# Tuning a minibinder against a PilZ domain protein

The target was a PilZ domain-containing protein from Betaproteobacteria, possibly a single domain of a longer chain.

Target sequence: MTTPPEDVDALFDAPAAPPAPVLPTNPILGGAPSADGRKEHRVKVSWPARVQLPSGKVIELRVRDLSESGVGLLTEFHIPPSTVLNFVVGVPGLHEPTKITPVTGTIKTTYVVVQGRDLCCGGMWVSLPAEGRDILDKWIRRLRK

Starting binder, a helical design of 70 residues: SPPSPAAAARNKRLARRMFREYRKQGVVVSEEQRRSWYRELGVAGEDELTANQVEKLRLRLAAALRRQPQ

Co-folded model of the target and the binder:
């Protein structure tokens, strides 16, 4: 291979039709940022990503945070809850930050959280192949220390 | 000027119902963001909201809901 790093935008061409969504049962008034109420520790990142809506439209956004169960996406747009999205994030190498590795999967949206002028869309993994899982888990462990 | 106790109680119930209804549509406002909005409105919390202030908050929630991909 003679042309690294890979173009992250080209990584978003792999759509998938994921299974039926799982709805949150009862969001609480008072605005907890976590969609499921669980106190899973999320680590902060700022990685480029793209999602593909069921319509086929692709939206560019950034991963703001992640955990074992999901991601928080900084977005300009409201995405309805329980929407299943094809998802790709460009992940920097742990020891080679200029080397970007694509991690592809599917997520199901939970809520959009209003924070100032920003919206943060929560997504829970519907599908995350083992290679991508390993890459993300290593980053989570690194950033939690 | 602050609303009467009866109006304040009604406005608090309306605001709580409003936040709940928007949450059902997938729009959530964090506690920190709510405190920031109250500060911008010049009130200490939900107990001091006027009806006009509840409507101002509703418009902010509606704006967030209307942000759709093209």
């Amino acid at each position: 291979m003679t042309t690294p790093p890979e173009d992250v935008d080209a990584l978003f061409d792999a759509p998938a039709a994921p299974p039926a969504p799982v709805l949150p049962t009862n969001p609480i008034l008072g605005g907890a940022p976590s969609a499921d109420g669980r106190k899973e520790h999320r680590v902060k990142v700022s990685w480029p990503a793209r999602v593909q809506l069921p319509s086929g439209k692709v939206i560019e956004l950034r991963v703001r945070d992640l955990s074992e169960s999901g991601v928080g996406l900084l977005t300009e747009f409201h995405i309805p809850p329980s929407t299943v999205l094809n998802f790709v994030v460009g992940v920097p190498g742990l020891h080679e930050p200029t080397k970007i590795t694509p991690v592809t999967g599917t997520i199901k949206t939970t809520y959009v959280v209003v924070q100032g002028r920003d919206l943060c869309c929560g997504g829970m993994w519907v599908s995350l192949p083992a290679e991508g899982r390993d890459i993300l888990d290593k980053w989570i462990r690194r950033l939690r220390k | 000027s602050p609303p009467s106790p009866a109006a304040a109680a009604r406005n608090k119930r309306l605001a709580r119902r409003m936040f709940r209804e928007y949450r059902k549509q997938g729009v959530v406002v964090s506690e920190e963001q709510r405190r920031s909005w109250y500060r911008e409105l010049g009130v200490a919390g939900e107990d001091e909201l006027t009806a006009n202030q509840v409507e101002k908050l509703r418009l902010r929630l509606a704006a967030a809901l209307r942000r759709q991909p093209q």

The site centred on the target strand from Y111 to Q115, which turned through G116 and R117 and continued to L119. Beside it lay a loop carrying E76, F77 and H78, and then a patch formed by L53, K57 and I59. The binder's loop after helix 1 made backbone hydrogen bonds with the strand, helix 2 met the turn, and the tail after helix 3 crossed the target loop to reach the patch.

All structures and binding changes described here are computational predictions, not experimental observations.

## 1. R23→F and Q70→E

The first candidate changed binder R23, in helix 1, which grazed target Y111, and the terminal Q70, whose backbone hydrogen-bonded to target K57. It underperformed the starting design in silico. The model could not place it reliably, so neither swap could be singled out.

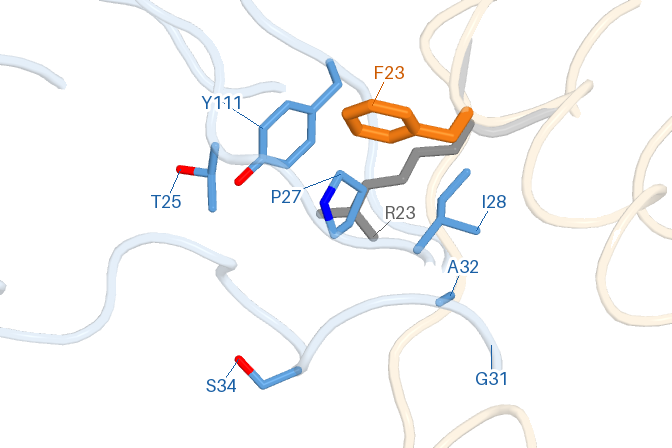
R23→F near target P27, I28 and Y111, with the old side chain gray, the new one orange and the target's residues blue. Dashes in these pictures mark polar contacts in a single prediction; some don't hold up in repeat predictions, and the text doesn't count them.

## 2. P69→A

In the binder's tail, P69 rested against target L53, K57, I59 and F77. Alanine brought a large predicted loss, and the binding mode became uncertain. Proline both offers a nonpolar ring and restricts the backbone, and either property may have mattered so near the chain's end.

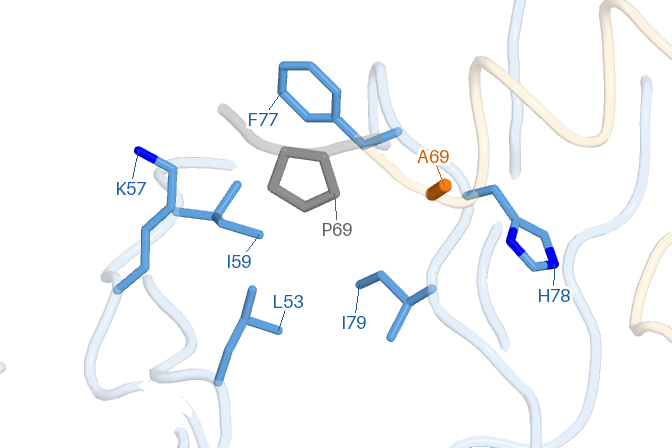
P69→A beside target L53, K57, I59 and F77.

## 3. Q33→E

Binder Q33, in helix 2, lay against target V114 and Q115 and hydrogen-bonded to the backbone of G116. With glutamate, predicted affinity rose, and this became the best design so far. The binder shifted, and E33 kept the Q115 contact and the G116 bond, though not the V114 contact. Glutamate has glutamine's reach, and its charge may make it a better partner for a backbone NH.

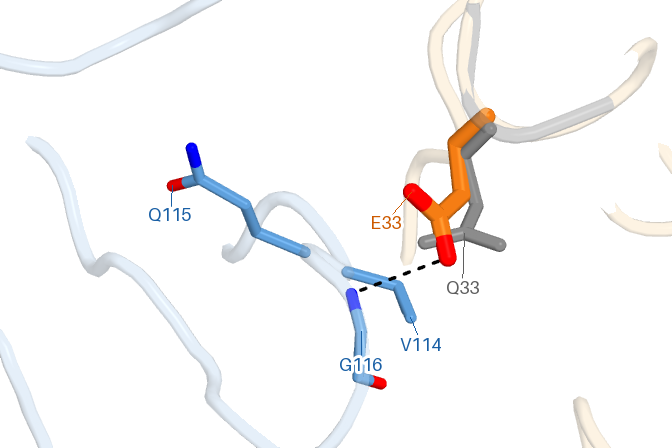
Q33→E with target V114, Q115 and G116.

## 4. V28→I

Binder V28, in the loop after helix 1, touched target Y111 and made backbone hydrogen bonds with V112 and V114. The swap to isoleucine gave a predicted loss and was dropped. I28 preserved all of this and also reached V113, so the contacts did not explain the result.

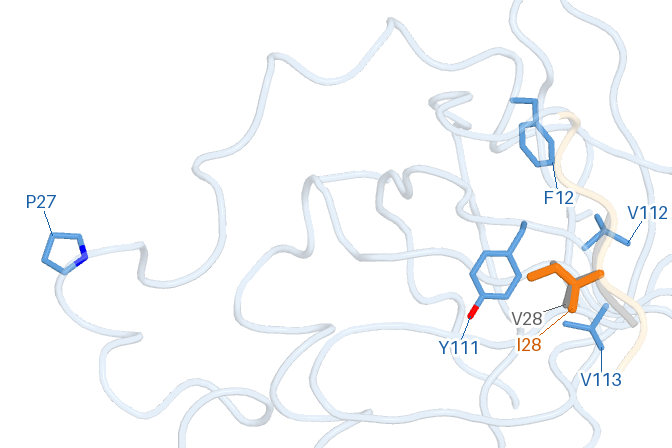
V28→I alongside target Y111, V112 and V113.

## 5. R16→K and A64→W

Binder R16, in helix 1, had no stable partner on the target, while A64, in helix 3, only brushed target H78, V114 and L119. Predicted affinity fell sharply with the pair of swaps, and no dependable complex emerged. Tryptophan may have been too bulky here, although its effect could not be separated from the lysine's.

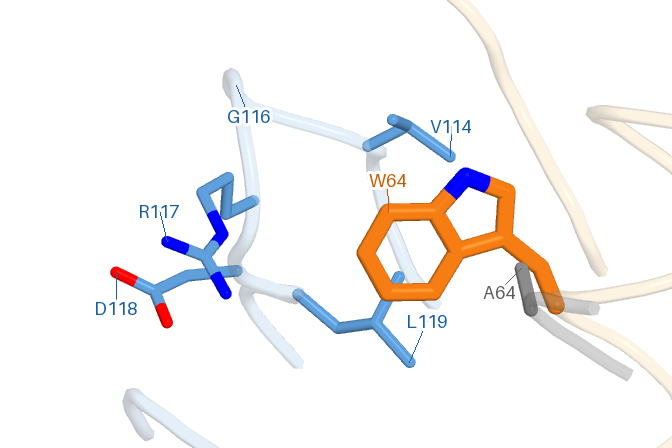
A64→W near target V114, R117 and L119.

## 6. R20→Q

Binder R20, also in helix 1, made no consistent contact with the target. Glutamine left predicted affinity essentially unchanged and was not kept. The binder moved, but Q20 found no lasting partner either, suggesting that this position contributed little.

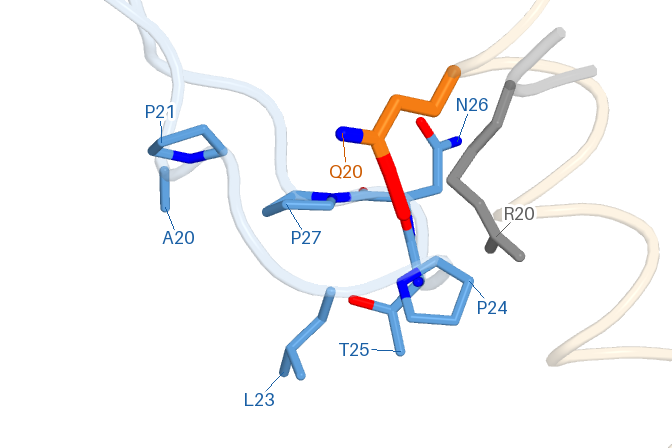
R20→Q with target P21, L23, P24 and T25.

## 7. R67→Y

In the binder's tail, R67 hydrogen-bonded to the backbones of target E76 and R117, lay against E76 and L119, and paired its own backbone with that of H78. The tyrosine candidate badly underperformed in silico and had no well-defined placement. Arginine's long, flexible side chain ends in several hydrogen-bond donors, and a rigid phenol probably could not bridge the two target loops in the same way.

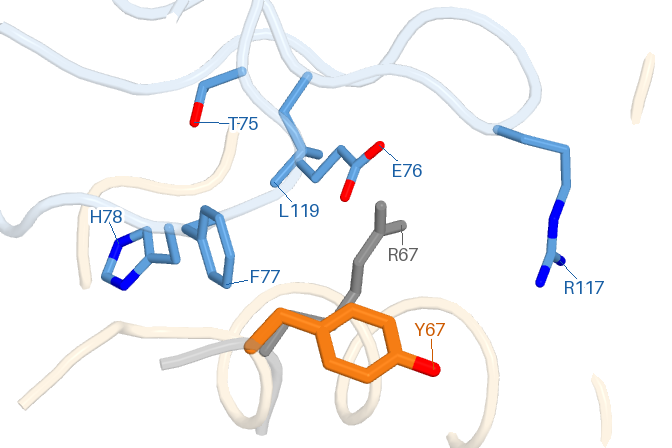
R67→Y among target E76, H78, R117 and L119.

## 8. A64→L

This candidate changed only binder A64, which sat at the edge of contact with target H78, V114 and L119. Leucine produced a large predicted gain and joined E33 in the best design so far. L64 settled against V114 as the binder shifted, while the backbone of binder Q25 lost its hydrogen bond to target H78. The larger aliphatic side chain probably filled hydrophobic space that alanine had left open.

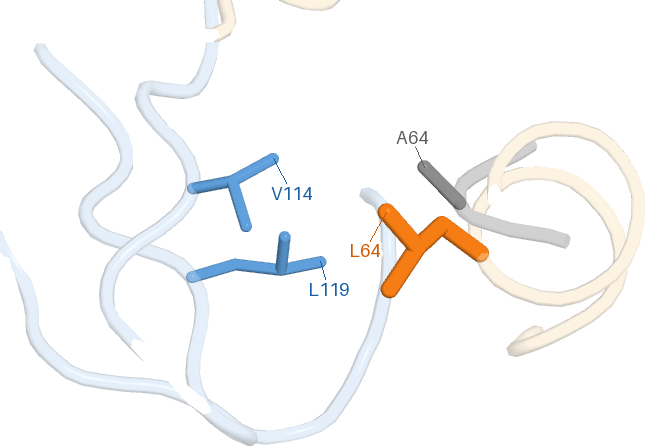
A64→L facing target V114 and L119.

## 9. G26→P

Binder G26, just after helix 1, made a backbone hydrogen bond with target V112. Predicted affinity fell steeply with proline. P26 kept that bond and touched target P81 and Y111, but the binder moved. Its Q25 gained a contact with P81 and its L65 a backbone hydrogen bond to H78, while V28 left Y111 and E33 left V114, a contact it had by then recovered. Proline's restricted backbone may have disturbed the loop's fit along the strand.

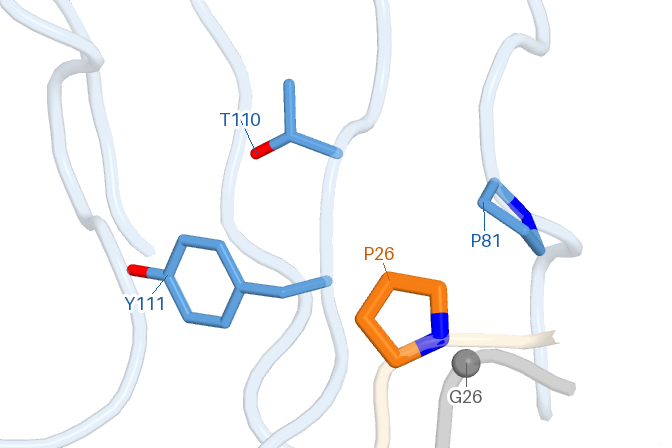
G26→P near target P81, T110 and Y111.

## 10. E33→D and L65→K

Binder E33 touched target V114 and Q115 and bonded to the G116 backbone, and L65, in helix 3, leaned on target H78. Together the swaps caused a large predicted loss, leaving the binder's position unresolved. Aspartate shortened one side chain and lysine put charge at a nonpolar contact, so either could have been responsible.

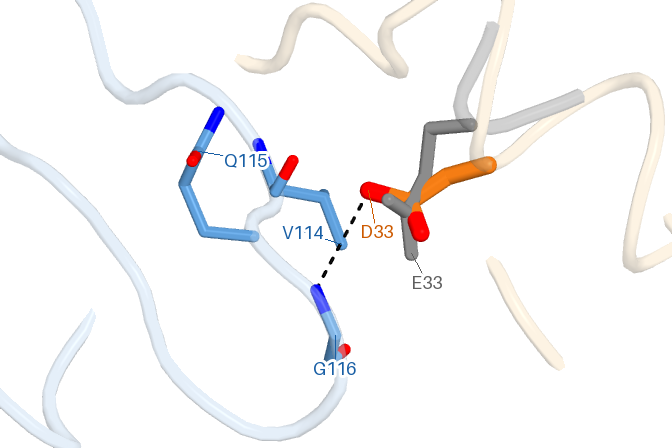
E33→D beside target V114, Q115 and G116.

## 11. E33→R and E40→I

Both swaps lay in helix 2, where binder E33 held the target's V114–G116 stretch and E40 made glancing contact with target R117. The candidate underperformed by a wide margin in silico, with no trustworthy docking arrangement. Losing both acidic groups and adding a positive charge near R117 may have been unfavorable, but the swaps were not tested separately.

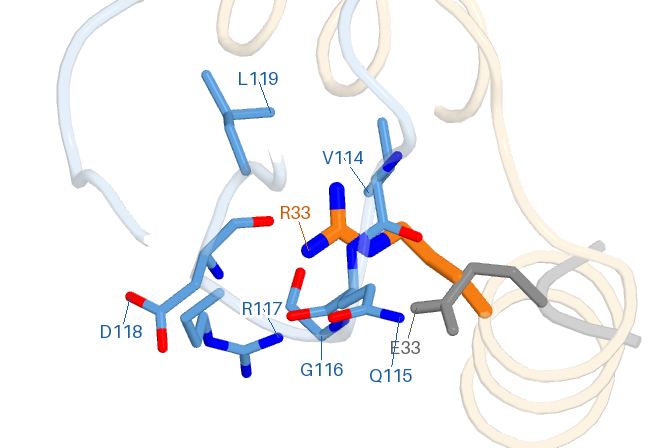
E33→R with the target's V114–L119 segment.

## 12. V28→I and L64→V

Binder V28 now touched both Y111 and V113 of the target while bonding to the V112 and V114 backbones, and L64 rested on target V114. This candidate outperformed the best design so far in silico, and both swaps were carried forward. I28 kept valine's contacts. The binder shifted, V64 met target L119 instead of V114, and binder R67 gained a contact with L119 too.

Isoleucine at 28 had been a predicted loss when position 64 was alanine, so its effect may depend on how the binder sits. V64 was never tried alone, however, and the gain could be credited only to the pair.

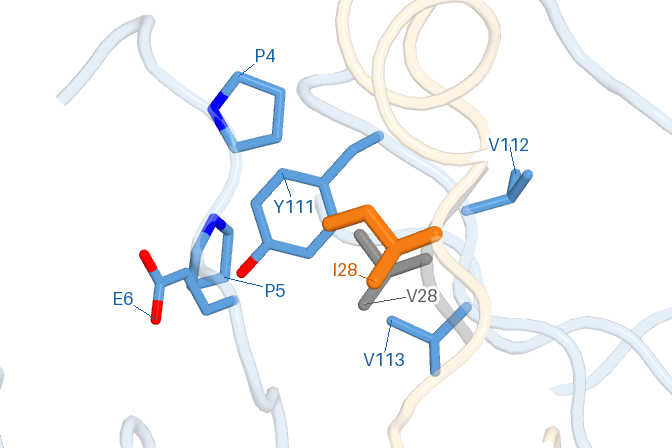
V28→I next to target Y111, V112 and V113.

## 13. G26→L

Leucine replaced binder G26, whose backbone still bonded to target V112. The result was a large predicted loss and an ill-defined complex. Taken with the proline result, this suggested that the loop needed a backbone conformation accessible to glycine, or had little room for a side chain.

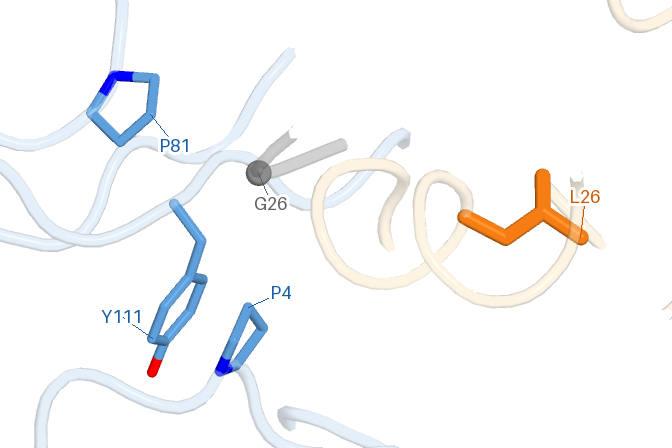
G26→L near target P4, P81 and Y111.

## 14. K24→E

Binder K24, in helix 1, had no regular contact with the target. Reversing its charge made no appreciable difference to predicted affinity, and lysine stayed. E24 was equally uninvolved, although binder R67 lost its contact with target L119, apparently at little cost.

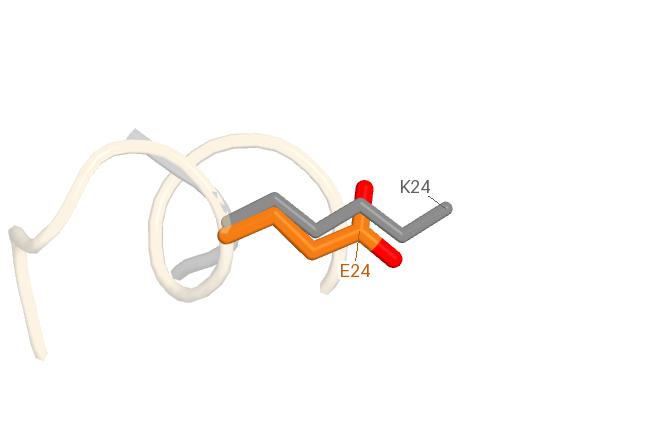
K24→E, with no target residue close enough to be drawn.

## 15. R23→Q

By this stage binder R23, in helix 1, had no persistent target contact. The glutamine candidate performed about as well in silico and was not adopted. Q23 did not engage the target either, so arginine seemed dispensable here.

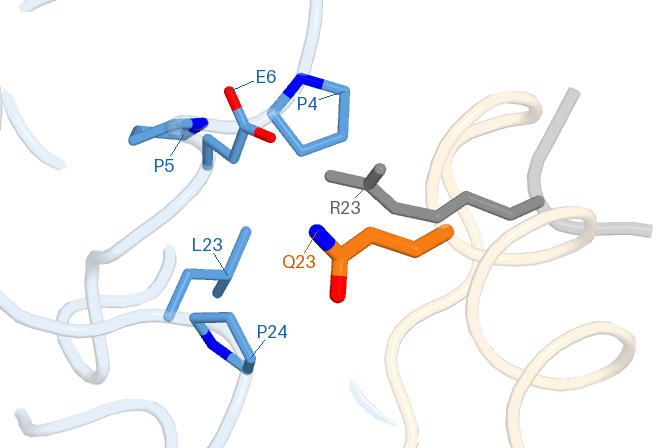
R23→Q with target P4, P5, E6, L23 and P24.

## 16. I28→K

Binder I28 lay against target Y111 and V113, its backbone paired with V112 and V114. With lysine, predicted affinity fell. K28 retained those contacts and binder Q25 regained its backbone bond to target H78, but binder V27 lost contact with V112. Lysine's hydrocarbon stem could cover the same residues, yet a flexible, charged side chain probably supported strand pairing less well than a β-branched one.

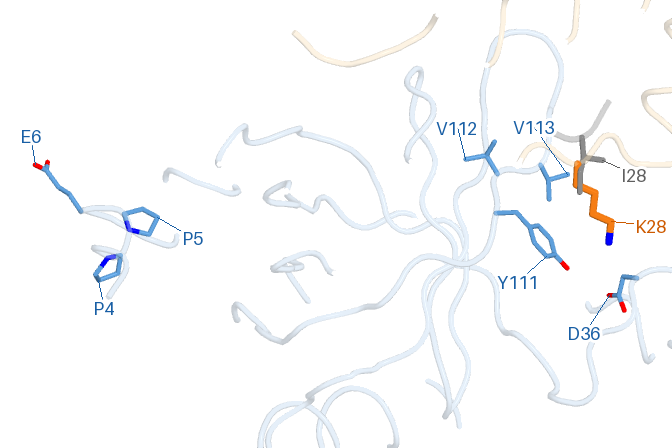
I28→K beside target Y111, V112 and V113.

## 17. E33→S

Binder E33, in contact with target V114 and Q115 and bonded to the G116 backbone, was shortened to serine. The predicted loss was large. In the shifted complex, S33 hydrogen-bonded to the backbones of V114 and G116 but no longer packed on V114 or Q115, while binder V64 picked up V114. Hydrogen bonding alone seemed insufficient, and glutamate's length and charge probably both counted.

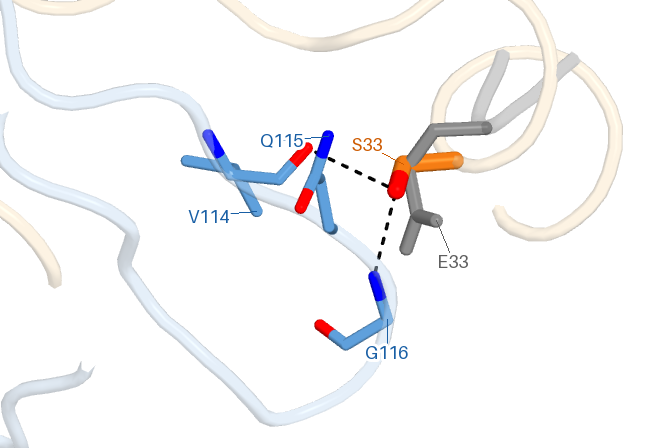
E33→S against target V114, Q115 and G116.

## 18. P69→Q

Glutamine took the place of binder P69, which sat on target L53, K57, I59 and F77. The candidate underperformed in silico. Q69 reached K57, I59 and F77 but missed L53, and a flexible polar side chain was probably a poorer match for this largely nonpolar patch.

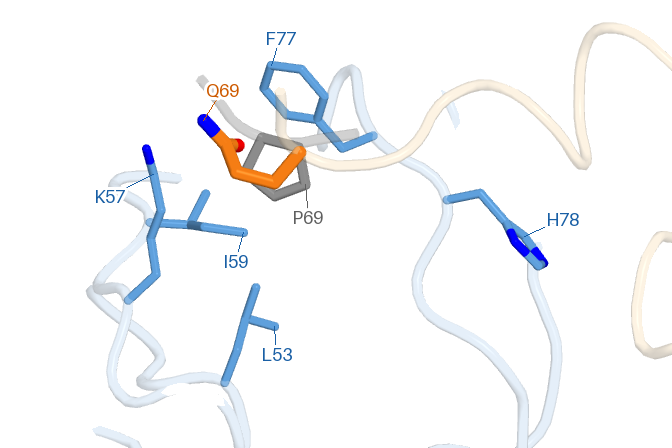
Q69, from the P69→Q swap, with target L53, K57, I59 and F77.

## 19. P69→G

Glycine removed the ring with which binder P69 covered target L53, K57, I59 and F77. Predicted affinity fell, and proline was retained. G69 only skimmed K57, F77 and H78, consistent with lost packing and a looser tail. Side-chain size did not explain why alanine had cost more, though it was tried in an earlier design.

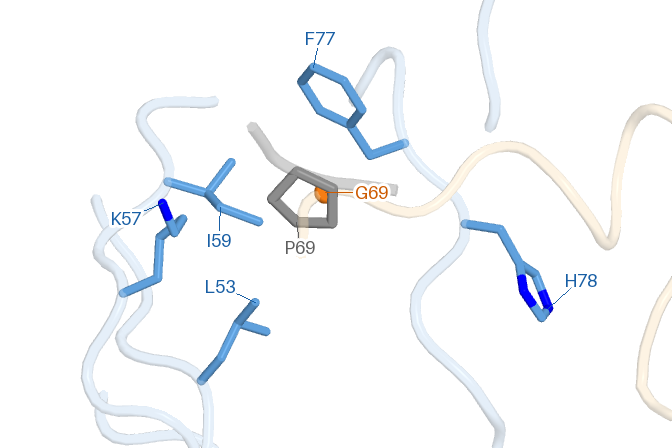
P69→G over target L53, K57, I59 and F77.

## The best design overall

Candidate 12 was the best of the run, differing from the start by V28→I, Q33→E and A64→V. It showed a large predicted gain over the starting design, and its interface was modelled with confidence.

Final sequence: SPPSPAAAARNKRLARRMFREYRKQGVIVSEEERRSWYRELGVAGEDELTANQVEKLRLRLAAVLRRQPQ

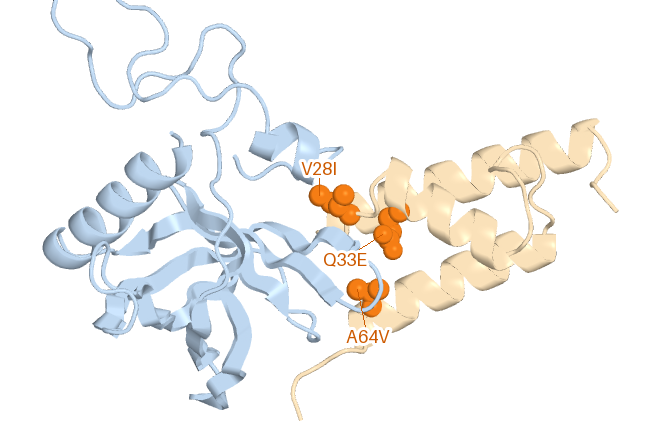
The whole final complex, with the target pale blue, the binder pale orange and the side chains that differ from the start as orange spheres.

## What this target wants from a binder

Along the target's Y111–V114 strand, the predictions favored backbone pairing through binder positions 26 and 28, with V27 and V29 covering target V112 and V114. They favored glycine at 26 over proline or leucine, and a β-branched hydrophobic residue at 28 over lysine. Isoleucine came out ahead of valine only in company with V64.

At the target's Q115–G116 turn, they favored glutamate at binder 33, long enough to pack while hydrogen-bonding to the backbone. Serine fared poorly, as did the pairs containing aspartate or arginine. Binder 64 was best served by a medium aliphatic side chain facing target V114 or L119, with tryptophan suspect, and L65 supplied the neighbouring contact with target H78.

In the binder's tail, the predictions favored arginine over tyrosine at 67, bridging the backbones of target E76 and R117. At 69 they favored proline on the target's L53, I59 and F77 patch, and argued against alanine, glutamine and glycine. Binder positions 20, 23 and 24 tolerated the polar swaps tried but offered no predicted gain.